Scientist: What surface does this nanobody cover on its target, a Bacillaceae flagellar protein? Both chains are numbered sequentially, without antibody numbering.

Target: MSEAQKLLTNLLLLTEEIIQQANAIHPSMKENAPKQLERVQSLLDQRECVIKELDALLKLRRNEDGGQQALRWNEDEQQQIKRLQTLERTLQVKMGSLHQSFSKQMHRIHETKSMSKKYIAAYQTIATDGSFIDKRK

Starting nanobody: QVQLVESGGGLVQVGGSLRLSCVVSGSIFSLNIVGWYRQAPGKRREMVADIFLTGSTDYAGSVKGRFTISRDNAKKTSYLQMNNVKPEDTGVYYCRLDGYGSYWGQGTQVTVSS

This is the structural model for those sequences.
Amino acid sequence: MSEAQKLLTNLLLLTEEIIQQANAIHPSMKENAPKQLERVQSLLDQRECVIKELDALLKLRRNEDGGQQALRWNEDEQQQIKRLQTLERTLQVKMGSLHQSFSKQMHRIHETKSMSKKYIAAYQTIATDGSFIDKRK
Amino acid sequence: QVQLVESGGGLVQVGGSLRLSCVVSGSIFSLNIVGWYRQAPGKRREMVADIFLTGSTDYAGSVKGRFTISRDNAKKTSYLQMNNVKPEDTGVYYCRLDGYGSYWGQGTQVTVSS
Repeated sequence: MSEAQKLLTNLLLLTEEIIQQANAIHPSMKENAPKQLERVQSLLDQRECVIKELDALLKLRRNEDGGQQALRWNEDEQQQIKRLQTLERTLQVKMGSLHQSFSKQMHRIHETKSMSKKYIAAYQTIATDGSFIDKRK
Repeated sequence: QVQLVESGGGLVQVGGSLRLSCVVSGSIFSLNIVGWYRQAPGKRREMVADIFLTGSTDYAGSVKGRFTISRDNAKKTSYLQMNNVKPEDTGVYYCRLDGYGSYWGQGTQVTVSS
């Protein structure tokens, strides 16, 4: 298995797990435990590390090629990338929906001060930290 | 179906500035390297700049320090800021999405006048 295949496999597994954990998060903030949100954030952090490793590998491949040709992916890598693009669409939809719901609820909570400081801190991470695509640079 | 649309080209004076945009639809933008390439008449298309998944960049030596590539994943858009342009920067500028397949835009003309 190539180094790229190993990184793509790890990225796929992390993305699948994030989707699974995100699907277990209730759209109403009061129905969730802070540990659920912390788990999702931990997985997002791990995924970011894998993406950084993939970036380094892609940059090396570009430099070897001089930037003249399209990146060459073997057949297995192409299938992994196709799968990952599908998962990313699913993740974006789910995280976007949660972000919208939590942002509205966070605004209402600030107005009423109806939740403990601990729950508010946990939800702020999800409300501001979107999918891989939306992550600020 | 993936579409890349460049805009922002036109006539610019030597030493001037121009900002090109590339808007992507029909693909997952964040999982692709975005590149800007240019082609002058009678020459091969050449790399100008690449921006990778995390935002790290690479530039052709001829534009380093003058051009800046950036990306906005939320808008599925890449920008090429061209400063202190020179006559040799004249050409058709293409954006490229590379990762899952290789996709090109239609190109936008940049003409540097003295």

Colleague: It covers two helical stretches, the loop between them and part of the tail, a mix of charged and hydrophobic side chains. All structures and binding effects here are computed estimates that await experimental confirmation.

Scientist: Does Y100D make this a better or a worse binder?

Colleague: A far better one, by prediction, and it becomes the running best. In CDR3, the tyrosine rests on target I81, whereas aspartate lies against K82 and Q85. An acid may suit that lysine's neighborhood. The pose also shifts, letting binder D50 form a salt bridge with target R72, so the benefit may be partly indirect.

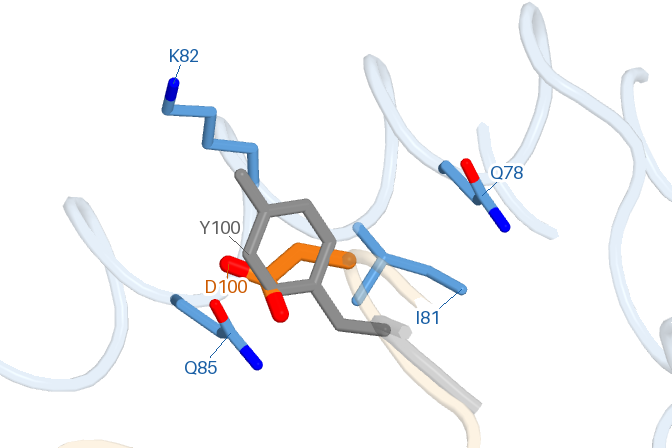
Y100D near target I81, K82 and Q85, with the old side chain gray, the new one orange and target residues blue. Here and below, any dashes link polar atoms that lie close in one sampled model; a bond that most other predictions lack is treated as absent in the text.

Scientist: In which direction does S30N+D98E+D100F push binding?

Colleague: Downward, the prediction says. In CDR1, N30 loses serine's contact with target I133. In CDR3, E98 leaves target R72 and W73 to pair with R62, while F100 covers I81, L84 and Q85. Giving up the helpful aspartate may outweigh that hydrophobic packing.

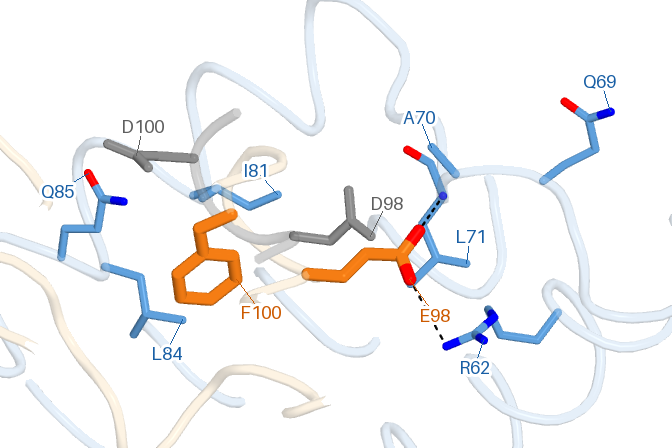
D100F and D98E with target R62, L71, I81, L84 and Q85.

Scientist: I'm worried T54S+D98E+D100Y might wreck binding. Should I be?

Colleague: Yes, binding is predicted to worsen. In CDR2, S54 keeps threonine's hydrogen bonds to target D55 but loses I51. E98 again pairs with target R62, and Y100 trades K82 and Q85 for Q78. Both variants restoring a ring at 100 lose ground, though both also carry D98E.

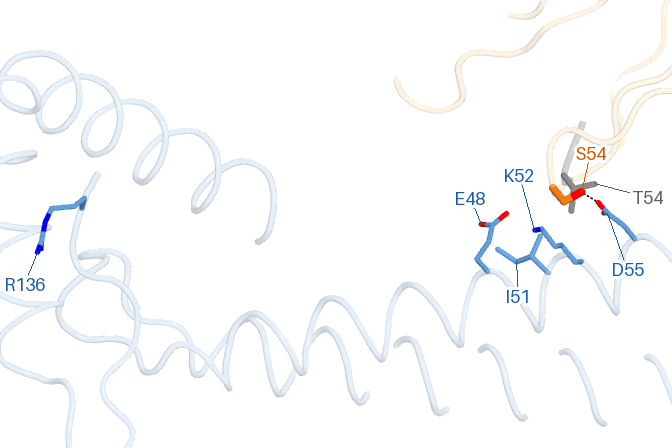
T54S with target I51, K52 and D55.

Scientist: Is the binder better or worse with I28T?

Colleague: Neither; predicted binding stays comparable, so isoleucine remains. Both side chains lean on target Q85, suggesting this CDR1 position needn't be hydrophobic.

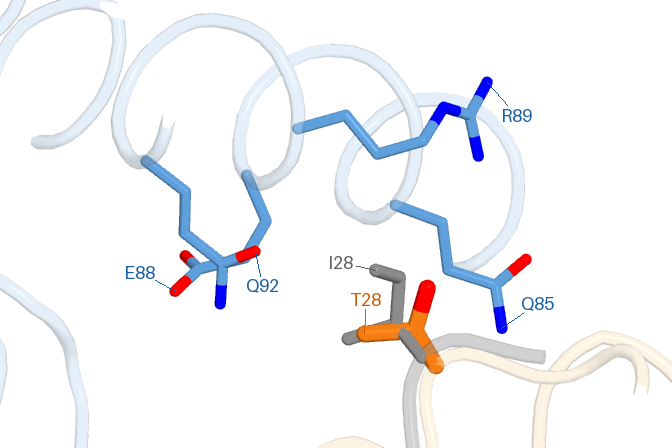
I28T beside target Q85, E88 and R89.

Scientist: Which way does I28E+F52Y move binding?

Colleague: Upward in the prediction, making this the running best. E28 still touches target Q85, and CDR2's Y52 retains phenylalanine's packing on D55, L58 and K59. Elsewhere, binder D58 gains a salt bridge to target K59, and binder S30 and N73 gain hydrogen bonds to R136. More polar side chains may suit these charged surroundings, but neither change can take sole credit.

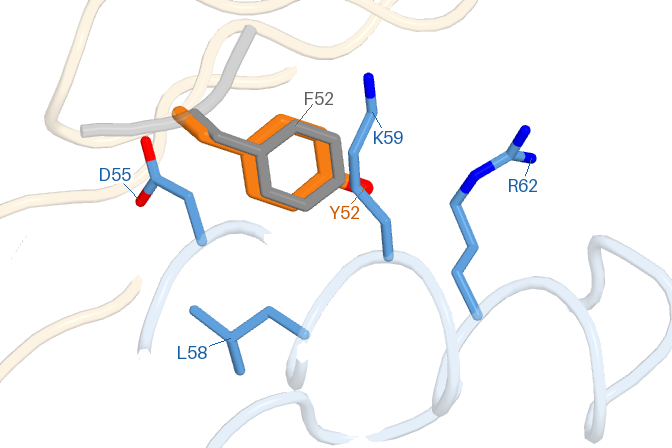
F52Y with target D55, L58, K59 and R62.

Scientist: Should I worry about E28V+G99N?

Colleague: Yes, weaker binding is expected. V28 extends from target Q85 to E88 and R89, and N99 makes a backbone hydrogen bond to W73, which glycine only grazes. Yet binder I33 loses target R72 and W73, possibly offsetting those gains.

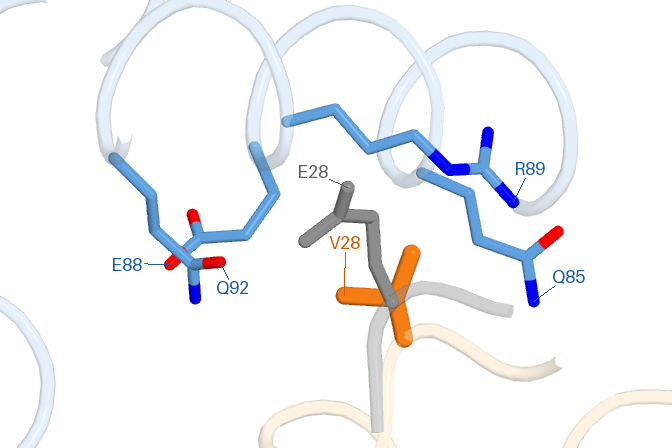
E28V beside target Q85, E88 and R89.

Scientist: Does D98E alone improve or weaken the binder?

Colleague: Neither, by prediction, so aspartate stays. Glutamate preserves the salt bridge to target R72 and the backbone hydrogen bond to W73, adding a bond to R72's backbone. Either acid seems to fit.

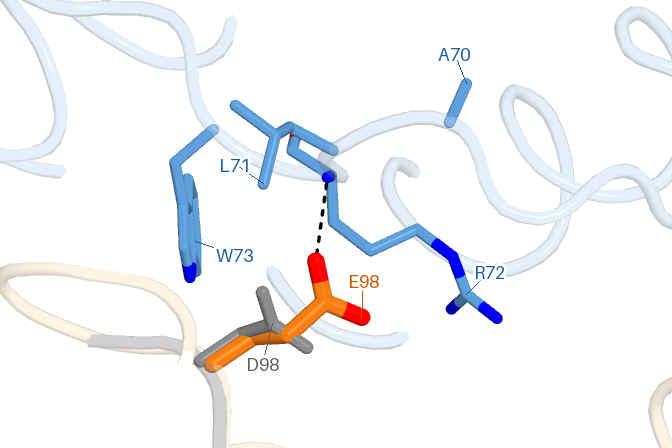
D98E with target L71, R72 and W73.

Scientist: Where does T54S alone take binding?

Colleague: Nowhere; predicted binding stays put, and threonine remains. Serine lacks the methyl group and loses contact with target I51, but keeps both hydrogen bonds to D55. The hydroxyl probably matters more than the methyl.

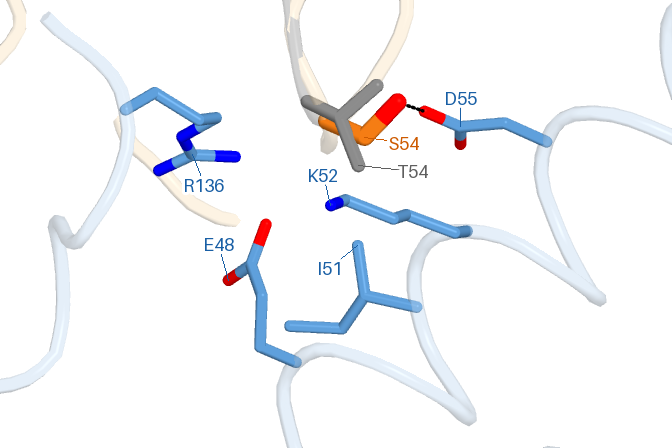
T54S among target I51, K52 and D55.

Scientist: Is E28Q+G55N cause for concern?

Colleague: Yes, binding is predicted to fall. Q28 gives up the charge, although it adds a backbone bond to target Q85 and touches R89. Binder G55 only brushes target D55, whereas N55 lies against R136. Binder S30 loses its hydrogen bonds to that arginine, perhaps through competition.

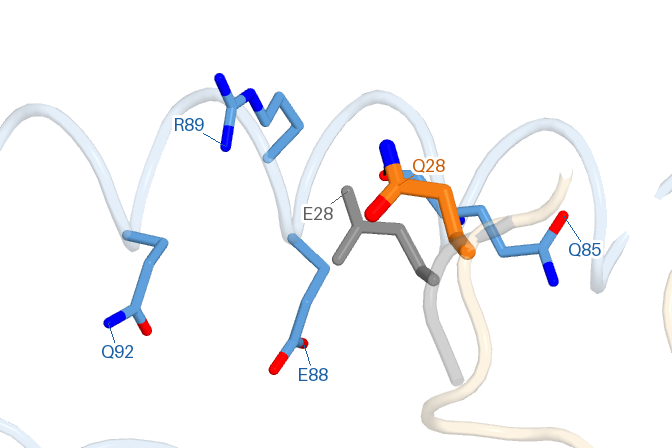
E28Q near target Q85, E88 and R89.

Scientist: Better or worse with S27L+G99V+G101D?

Colleague: Far worse, as modelled. Binder position 27 hardly reaches target Q85 either way. V99 adds packing on target W73 and I81, while D101 skims L71 instead of Q78. Binder I33 loses target R72, but the contacts don't explain so large a drop. Replacing two glycines might strain CDR3.

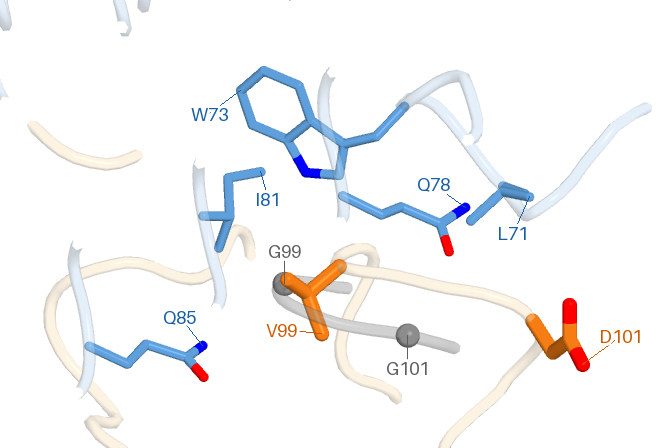
G99V and G101D with target L71, W73, Q78 and I81.

Scientist: Which way does G55N push binding by itself?

Colleague: Neither way, in the prediction, so glycine stays. Like glycine, asparagine sits at the fringe, grazing target D55 and now R136. That casts suspicion on E28Q, or the combination, for the earlier pair's loss.

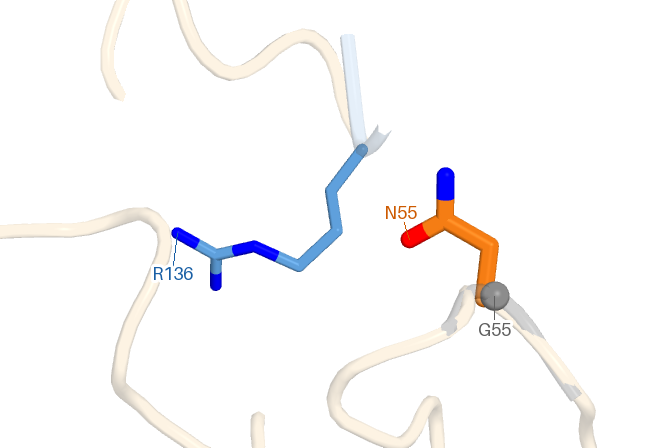
G55N beside target R136.

Scientist: Could S56G+D98E damage binding?

Colleague: Yes, a large loss is predicted. Binder position 56 loses its faint contact with target K59, E98 switches from R72 to R62, and binder S30 lets go of R136. Since D98E alone is neutral, glycine may be loosening CDR2, though S56G is never tried separately.

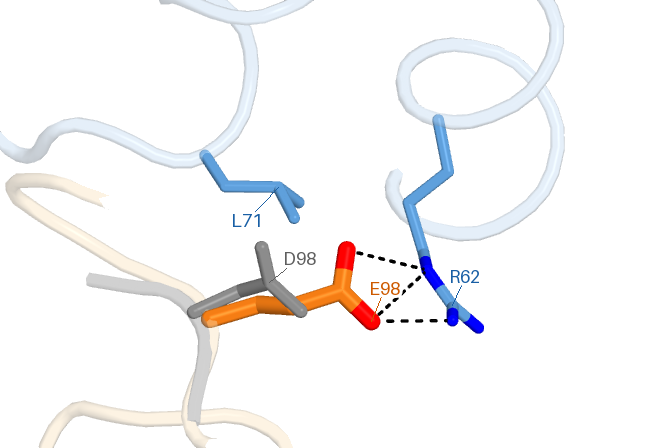
D98E with target R62 and L71, the old binder laid onto the new pose.

Scientist: Does T54N+D58E+G101M give a better or a worse binder?

Colleague: A far worse one, computationally. N54 keeps the backbone bond to target D55 but loses the side-chain bond. In CDR2, D58 bridges target K59 and R62, while the longer E58 holds only K59. M101 finds no lasting partner where glycine skirts target Q78. Those polar contacts may need precise side-chain geometry.

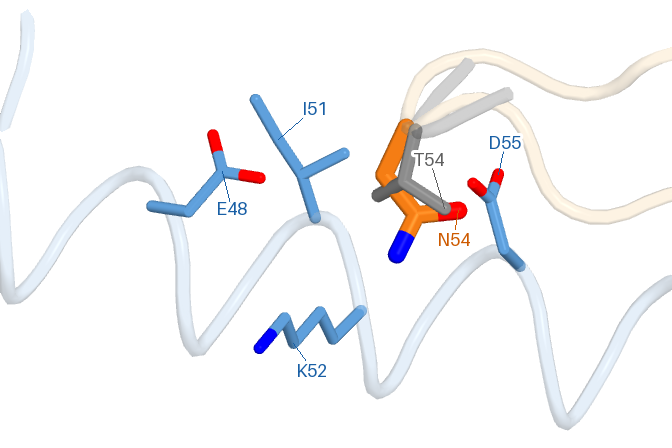
T54N with target I51, K52 and D55.

Scientist: In which direction does E28R+R96L send binding?

Colleague: Downward, by prediction. R28 still touches target Q85 but puts positive charge near R89. In CDR3, L96 packs against target A70 and removes a like-charge pairing with R72. One possible repulsion replaces another, and the new one may cost more.

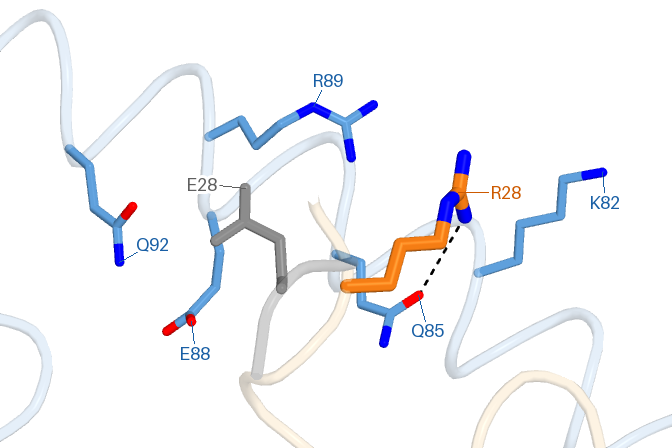
E28R among target K82, Q85 and R89.

Scientist: Should I33G+D58F worry me?

Colleague: Yes, predicted binding drops sharply, and the pose changes. CDR1's I33 packs against target L58, R72 and W73, and binder D58 pairs with K59 and R62. Neither replacement holds a stable contact, so a hydrophobic support and a charge anchor apparently vanish together.

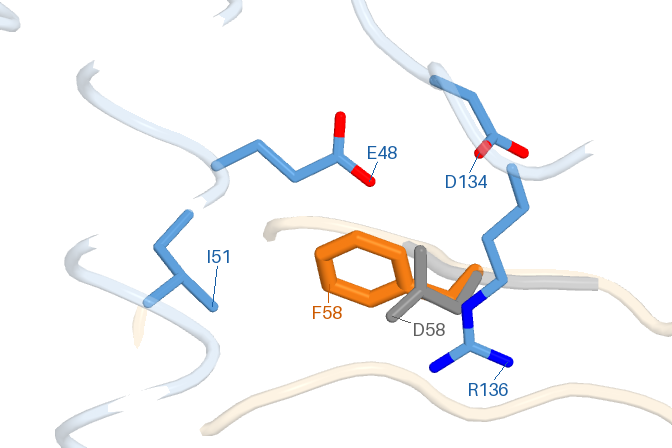
D58F with target E48, I51, D134 and R136, the old binder laid onto the new pose.

Scientist: Is Y52K better or worse?

Colleague: Worse, in the prediction. The lysine still touches target D55 and L58 but swaps K59 for L71, and binder D50 loses its salt bridge to target R72. A flexible, positive side chain probably suits this partly basic patch less than a broad ring does.

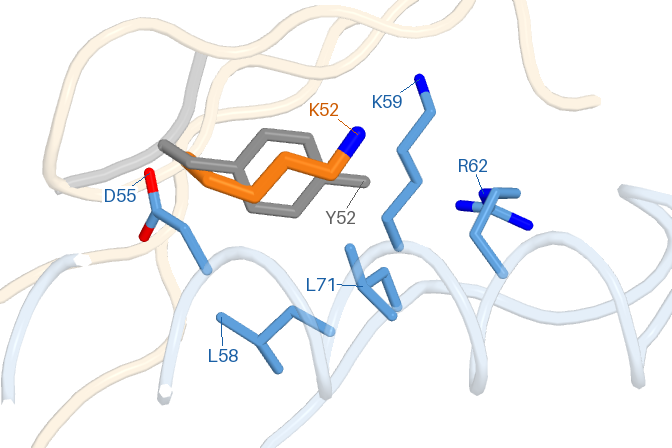
Y52K with target D55, L58, K59 and L71.

Scientist: Which way does T54S+D98E+G99I move binding?

Colleague: Upward, by prediction, giving a new running best. S54 keeps the bonds to target D55. E98 moves from target R72 to R62 and hydrogen-bonds to L71's backbone. Where glycine makes little contact, I99 packs on target W73 and I81 and bonds to W73 through its backbone. Binder E28 also gains a salt bridge to target R89. The first two changes are individually neutral, which points toward isoleucine, but it is never isolated, and valine touches the same residues in a losing variant.

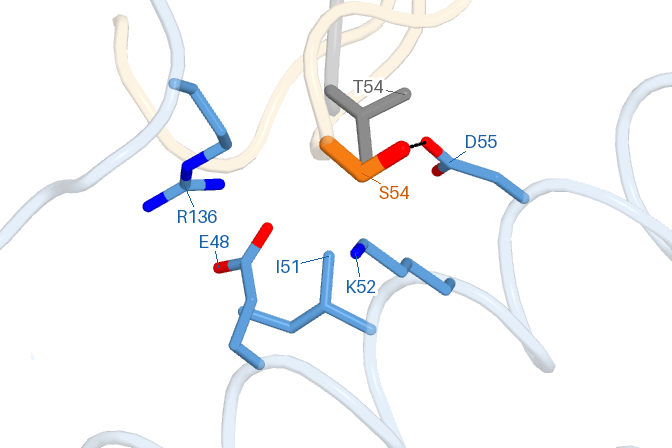
T54S with target K52, D55 and R136.

Scientist: Which design is best overall, and what does this target want?

Colleague: That last variant, carrying I28E+F52Y+T54S+D98E+G99I+Y100D. It is predicted to bind far better than the start, with a confidently modelled interface.

Final nanobody: QVQLVESGGGLVQVGGSLRLSCVVSGSEFSLNIVGWYRQAPGKRREMVADIYLSGSTDYAGSVKGRFTISRDNAKKTSYLQMNNVKPEDTGVYYCRLEIDGSYWGQGTQVTVSS

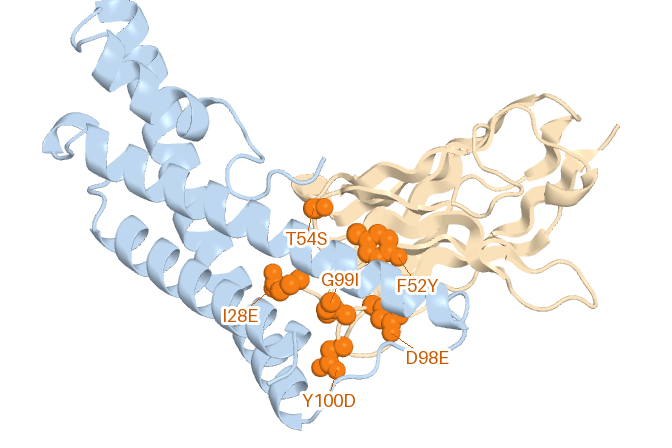
The final complex, with the target pale blue, the binder pale orange and changed side chains as orange spheres.

The predictions favor acids facing the target's arginines: binder D50 and E98 at R62, and E28 at R89. They favor aspartate over tyrosine at binder 100, although it has no clear contact in the final model. Target D55 suits a small hydroxyl-bearing residue at binder 54. Target L58 suits an aromatic ring at binder 52 with I33 alongside, while binder L31 covers target L84 and, in this combination, I99 covers W73 and I81.

They disfavor lysine at binder 52 and, less certainly, arginine at 28. Replacing binder I33, S56, D58 or G101 also looks risky, though those warnings come only from combined changes.